# Side chains at the interface of a minibinder

The target is a Type I restriction modification DNA specificity domain-containing protein from Mycoplasmatota, or one domain of it: MKKNQGFYTWIEGKVGDLFYLKRGKVILQNFIENNRGKFPVYSSQTENNGELGKINTYDFNGEFITWTTDGAHAGTIFYRNGKFSITDRCGIVEIKNLKLFDYFWTSKSLAMISKQYVNNSSANAKLMIHQLSDINFNFPCLKEQQKIGQLFYTLDKIVSLYERKINLFEKLENISCRICL

Our starting minibinder has 74 residues: MTKADAKQFLAELKKAKSDLQDHFGSPPPADSESFASESPEERAAIAKGRAQFFNYPMGIIKILEKKAREVLAS

Computed backbone of the complex, before any changes:
Amino acid sequence: MKKNQGFYTWIEGKVGDLFYLKRGKVILQNFIENNRGKFPVYSSQTENNGELGKINTYDFNGEFITWTTDGAHAGTIFYRNGKFSITDRCGIVEIKNLKLFDYFWTSKSLAMISKQYVNNSSANAKLMIHQLSDINFNFPCLKEQQKIGQLFYTLDKIVSLYERKINLFEKLENISCRICL
Amino acid sequence: MTKADAKQFLAELKKAKSDLQDHFGSPPPADSESFASESPEERAAIAKGRAQFFNYPMGIIKILEKKAREVLAS
Repeated sequence: MKKNQGFYTWIEGKVGDLFYLKRGKVILQNFIENNRGKFPVYSSQTENNGELGKINTYDFNGEFITWTTDGAHAGTIFYRNGKFSITDRCGIVEIKNLKLFDYFWTSKSLAMISKQYVNNSSANAKLMIHQLSDINFNFPCLKEQQKIGQLFYTLDKIVSLYERKINLFEKLENISCRICL
Repeated sequence: MTKADAKQFLAELKKAKSDLQDHFGSPPPADSESFASESPEERAAIAKGRAQFFNYPMGIIKILEKKAREVLAS
């Protein structure tokens, strides 16, 4: 059965035009140790879902996208939904118009392309605001984003269960990093 | 992972594969009649976006299928 033309319509846009981008703040390890709590602090690592530690306060509440700005895993994209903070080695992507973009789909879209734009010209790999802002990407209407998002959400659940089962028997190869980037 | 788990994962992966094929078609509809009025730039964006969102998860499904089948064969 042929689908409506609008449902299959994909267009190109620029990240900087479509999203707000900002960096986190300095959060030192001793601050984390002195203010322990239940709310994650995300930084530039990818292990443990990007979590550096947990503190008793949060700077963000709700749906966001985060990216790692520097280090060996610069350009890693995470979908976030909850209460959290980020360090200055991590950034926020915030959707300007929720009638146009779904956070989960957008995180998957950016995850597929962000690594290509990482600046490796210095000793420390970086994906800074101006580099992320200049990325062009292709996106469909919101309804199609939501449907693709449902498909990817289901697959993420399967991968998560598989990884949990594997940890009992084999060396872990991090398959979820390839899907959940 | 048990052999029962591996059988369940293969069934879940088969469903995920079918759902992706139902949504994106095989092949992508980039040059289909539904895009006849689109500019060449728009058609290229449609083709690239859909191919990327089909090929990426299919590759991961294939990796997981291989691992699950190895469990069944052990």

The binder sets two helices, joined by a long loop, against a largely helical site. Its first helix runs along target E144, I148, L151, I158, Y162 and K165. Its second meets target W105, M112 and F152, along with a target loop carrying Y8, T9 and W10.

All structures and binding outcomes here are computed predictions, not measurements. Each mutant is built on and compared with the baseline, the best design so far.

## H23Y and F53L

Q: Are H23Y and F53L together predicted to strengthen or weaken binding?

A: They are predicted to weaken it greatly. H23, in the first helix, hydrogen-bonds to target E144, while F53, in the second, nestles among target W10, W105, M112, I148 and F152. The mutant cannot be placed reliably on the target, so we cannot read its contacts or blame either replacement. We keep the starting design.

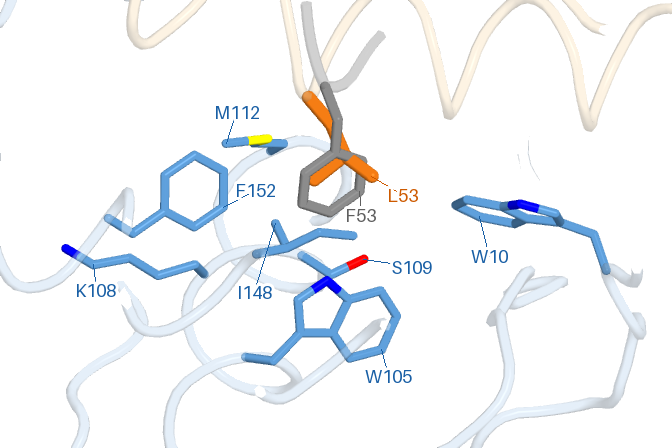
F53L, with the old side chain gray, the new one orange, and target residues including W10, W105 and F152 blue. Each close-up shows one of several predicted models, with close polar atoms joined by dashes; a bond that most other predictions lack is treated as absent in the text.

## F53N

Q: What does F53N do to affinity?

A: Predicted affinity increases. Asparagine still touches target W10, I148 and F152, gives up S109 and M112, and adds a hydrogen bond to W105. Tryptophan has a ring NH, so a plausible reading is that this greasy patch rewards a well-placed polar partner. F53N enters the baseline.

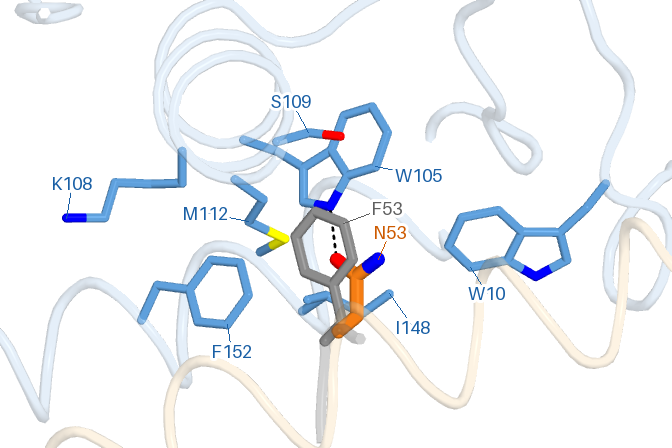
F53N among target W10, W105, M112, I148 and F152.

## S37D and A45I

Q: Is the mutant with S37D and A45I predicted to be the better binder?

A: Yes, predicted better. In the second helix, alanine only grazes target W10 and N138. Isoleucine rests against W10 and I11, and its backbone hydrogen-bonds to N138. Binder loop position 37 has no lasting contact before or after. Added hydrophobic burial is a likely explanation, though neither replacement is tested alone. Both carry forward.

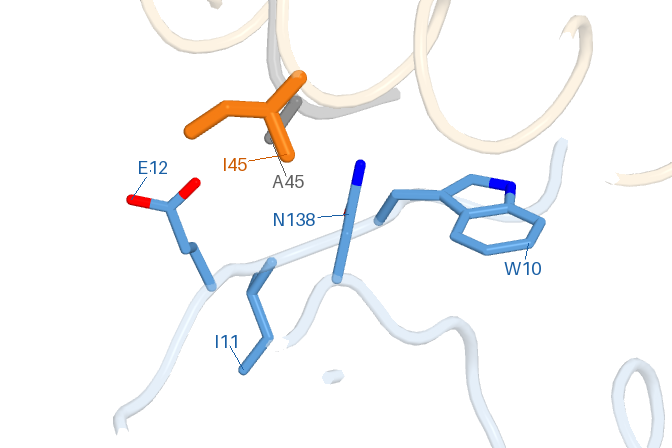
A45I beside target W10, I11, E12 and N138.

## H23L

Q: Is H23L good or bad for binding?

A: Bad, by prediction. Histidine lies against target K147 and L151 and hydrogen-bonds to E144. Leucine touches K147 and I148, but its side chain has no donor to offer the glutamate, which probably explains the decline. H23 stays.

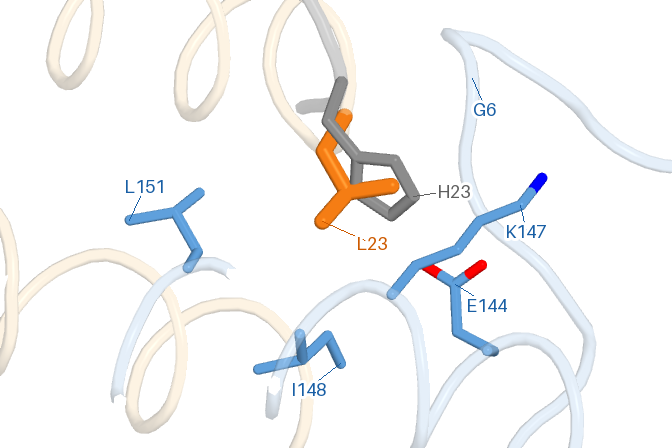
H23L near target E144, K147, I148 and L151.

## F9L

Q: Should we expect F9L to strengthen or weaken binding?

A: Neither; predicted binding stays about the same. In the first helix, phenylalanine spans target I158 and Y162, whereas the smaller leucine reaches only Y162. Some neighbouring contacts disappear too, but binder E12 gains a hydrogen bond to target Y162, perhaps compensating. The baseline is unchanged.

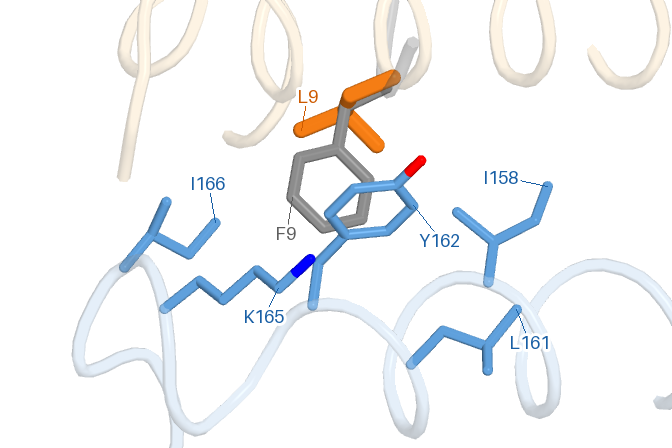
F9L facing target I158, L161, Y162 and K165.

## F9Y and L64Y

Q: How do F9Y and L64Y affect affinity?

A: They have no discernible effect on predicted affinity. Binder Y9 trades target I158 for L161 and hydrogen-bonds to the backbone of L161 and Y162. In the second helix, Y64 extends leucine's contact with target Y162 to V159 and E163, hydrogen-bonding to the latter. The new bonds may only repay the cost of displacing water. Neither replacement is kept.

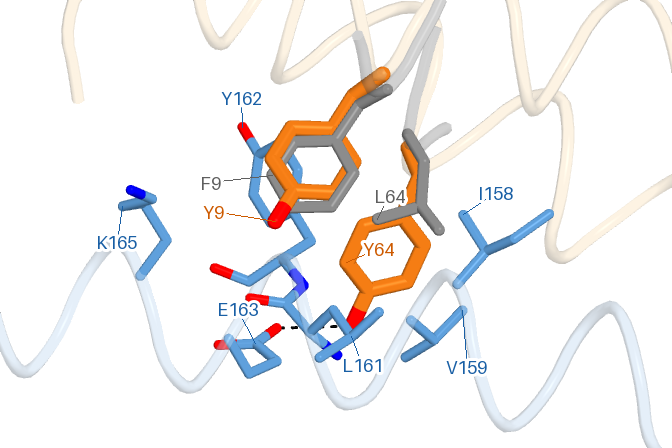
F9Y and L64Y around target V159, L161, Y162 and E163.

## P57G

Q: Does P57G make a better binder?

A: No, it is predicted to be comparable. Proline, in the second helix, leans on target F152, while glycine merely brushes F152 and L155. Binder Y56 picks up target K108 and F152, as binder N53 exchanges target W10 for M112. Gains and losses may cancel, and the baseline stands.

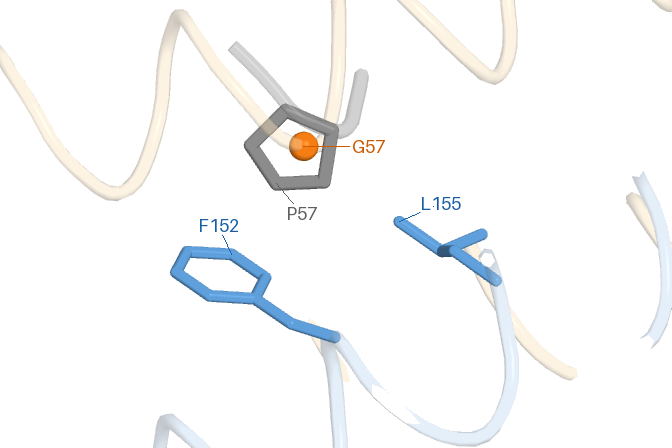
P57G next to target F152 and L155.

## F24P, E38K and I45V

Q: Good or bad for binding: F24P, E38K and I45V together?

A: Very bad, in the prediction. The binder shifts on the target. Proline loses F24's contact with target I148 and may distort the first helix. Valine keeps target W10 but loses I11 and the backbone bond to N138, while binder loop position 38 stays unengaged. We cannot apportion the damage, and all three are dropped.

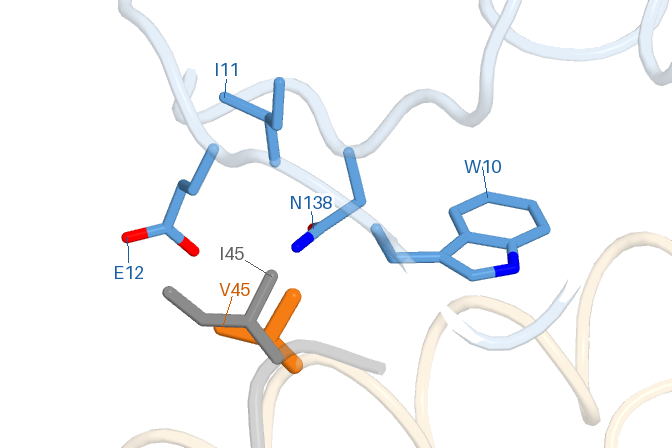
I45V with target W10, I11, E12 and N138.

## F9L, E38L and R50Q

Q: Do F9L, E38L and R50Q strengthen or weaken binding?

A: Neither; computed binding is little changed. L9 again retains only target Y162, and L38 finds no steady partner. In the second helix, glutamine keeps R50's contact with target W10 but lets go of F7, suggesting that arginine is dispensable here. We keep the baseline.

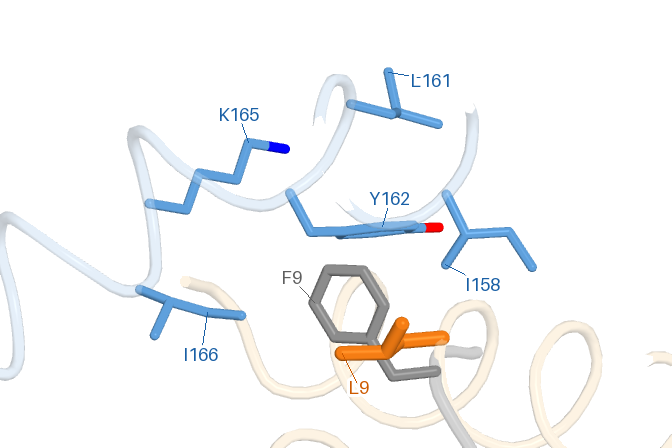
F9L alongside target I158, Y162 and I166.

## F9L, E38R and L64F

Q: What happens to affinity with F9L, E38R and L64F?

A: Modelled affinity shows no clear change. R38 now reaches from the binder's loop to hydrogen-bond with target T9, and F64 adds target V159 and E163. However, binder I46 loses target T9, and L9 loses target I158, so this may be an even exchange. None is retained.

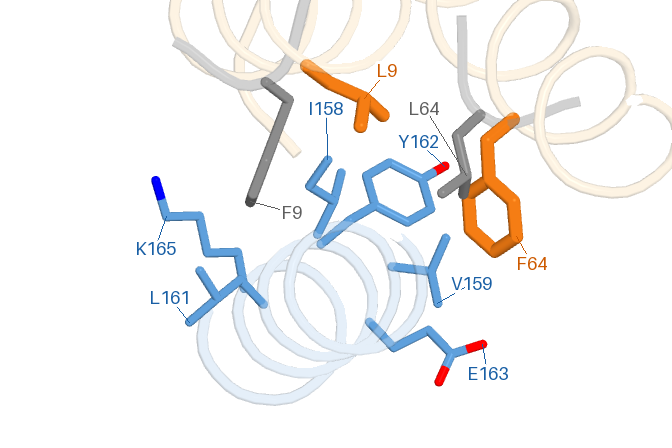
L64F and F9L near target I158, V159, Y162 and E163.

## F9L and F35S

Q: Is the mutant with F9L and F35S expected to bind better?

A: No, predicted comparable. L9 once more holds target Y162 without I158. Binder loop position 35 has no persistent target contact as phenylalanine or serine, which may be why removing the ring is tolerated. The baseline stays.

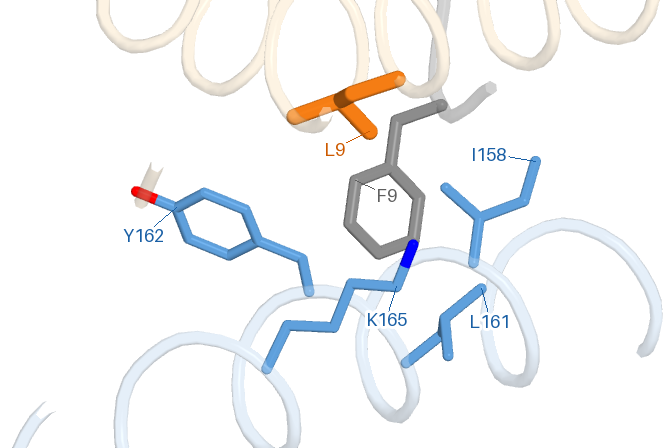
F9L opposite target I158, L161, Y162 and K165.

## I46Y

Q: Is I46Y good or bad for binding?

A: It is predicted to be bad. Isoleucine, in the second helix, fits against target T9 and W10. Tyrosine meets Y8 and W10 instead, the binder moves, and its R50 loses target F7 and W10. The ring seems too bulky for the original fit against this loop. I46 stays.

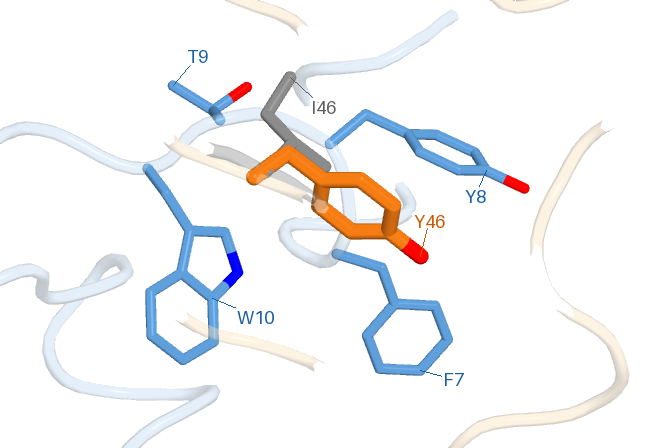
I46Y beside target F7, Y8, T9 and W10.

## F9L, P28Q and I45R

Q: Are F9L, P28Q and I45R predicted to strengthen or weaken binding?

A: Neither; predicted binding holds about level. Arginine gives up isoleucine's packing with target W10 and I11, but preserves the backbone bond to N138 and adds a hydrogen bond to W10's backbone. In the binder's loop, Q28 firms up a faint contact with target F7, while L9 loses target I158. The new contacts may offset the lost burial. Nothing carries forward.

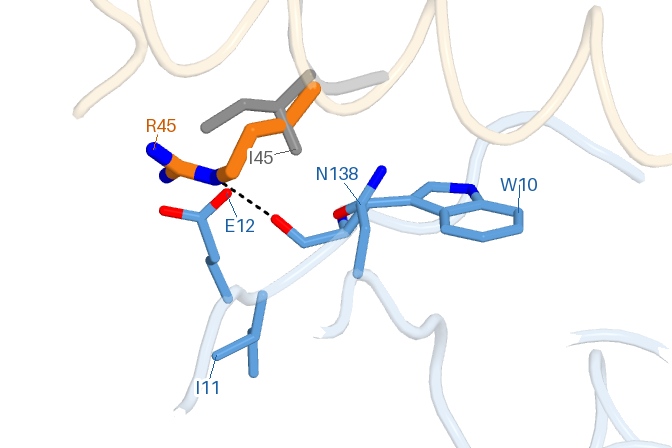
I45R near target W10, I11, E12 and N138.

## F9D and P28L

Q: How does affinity respond to F9D and P28L?

A: Predicted affinity falls sharply. Aspartate hydrogen-bonds to target Y162 but loses phenylalanine's hydrophobic contacts. The binder repositions, its D5 loses a salt bridge to target K165, and L28 meets target Y8. A charge against a nonpolar surface is the likelier culprit, although P28L may contribute. Both are discarded.

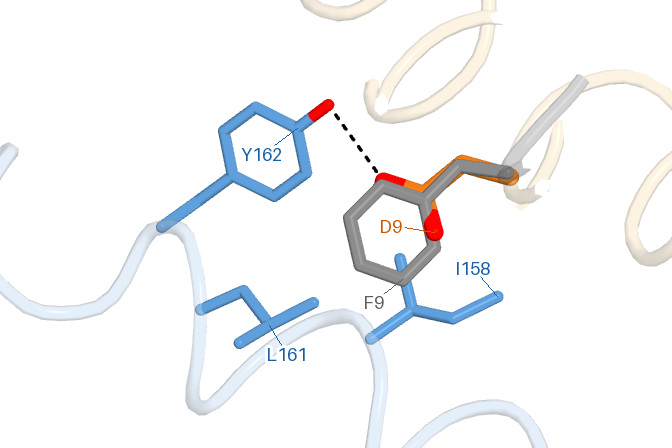
F9D by target I158, L161 and Y162, with the old binder overlaid on the new pose.

## F9L, P27L and P57G

Q: Do F9L, P27L and P57G give a better binder?

A: Yes, predicted better. In the binder's loop, P27 has no steady partner, whereas leucine reaches target Y8. L9 keeps target Y162, G57 only skims F152 and L155, and binder N53 and Y56 gain target M112 and F152, respectively. F9L and P57G each change little alone, which points toward P27L, but it may depend on their company. All three enter the baseline.

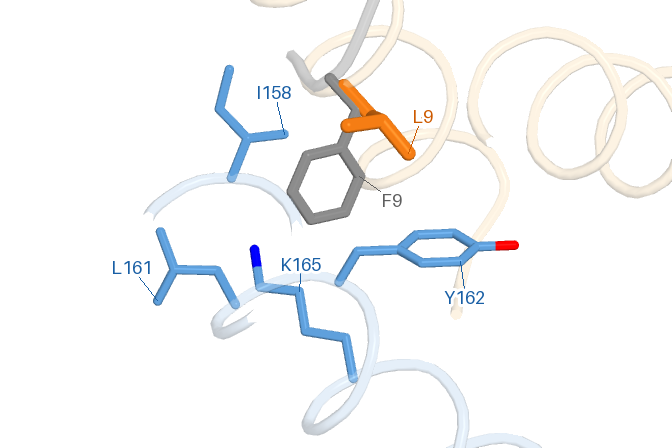
F9L with target I158, L161, Y162 and K165.

## The design with F9L, P27L, S37D, A45I, F53N and P57G

This last mutant is the best overall, predicted to bind far better than the start: MTKADAKQLLAELKKAKSDLQDHFGSLPPADSESFADESPEERAIIAKGRAQNFNYGMGIIKILEKKAREVLAS

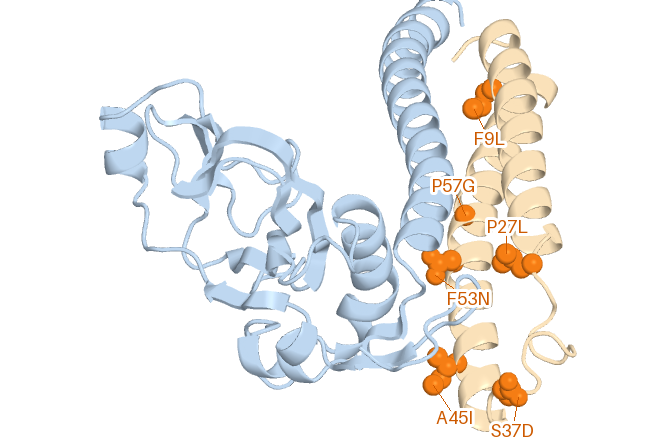
The final complex, with the target pale blue, the binder pale orange, and side chains that differ from the start as orange spheres.

So what does this target want from a binder? The predictions favor a hydrophobic interface with a few well-placed polar partners: binder H23 for target E144, and N53 for target W105. Binder D5 also pairs with target K165, while L20, F24 and I61 cover target L151, I148 and L155, though none of these four is tested alone.

Along the target's Y8 to I11 stretch, the predictions favor aliphatic side chains: leucine at binder position 27 and isoleucine at 45 and 46, with the backbone of 45 bonded to target N138. Binder position 9 accepts phenylalanine, leucine or tyrosine against target Y162, while larger rings at 64 bring no evident gain.

The predictions argue against removing the hydrogen bond at binder position 23 or crowding 46 with tyrosine. With less certainty, since these come with other replacements, they also disfavor aspartate at 9, proline at 24, and H23Y paired with F53L.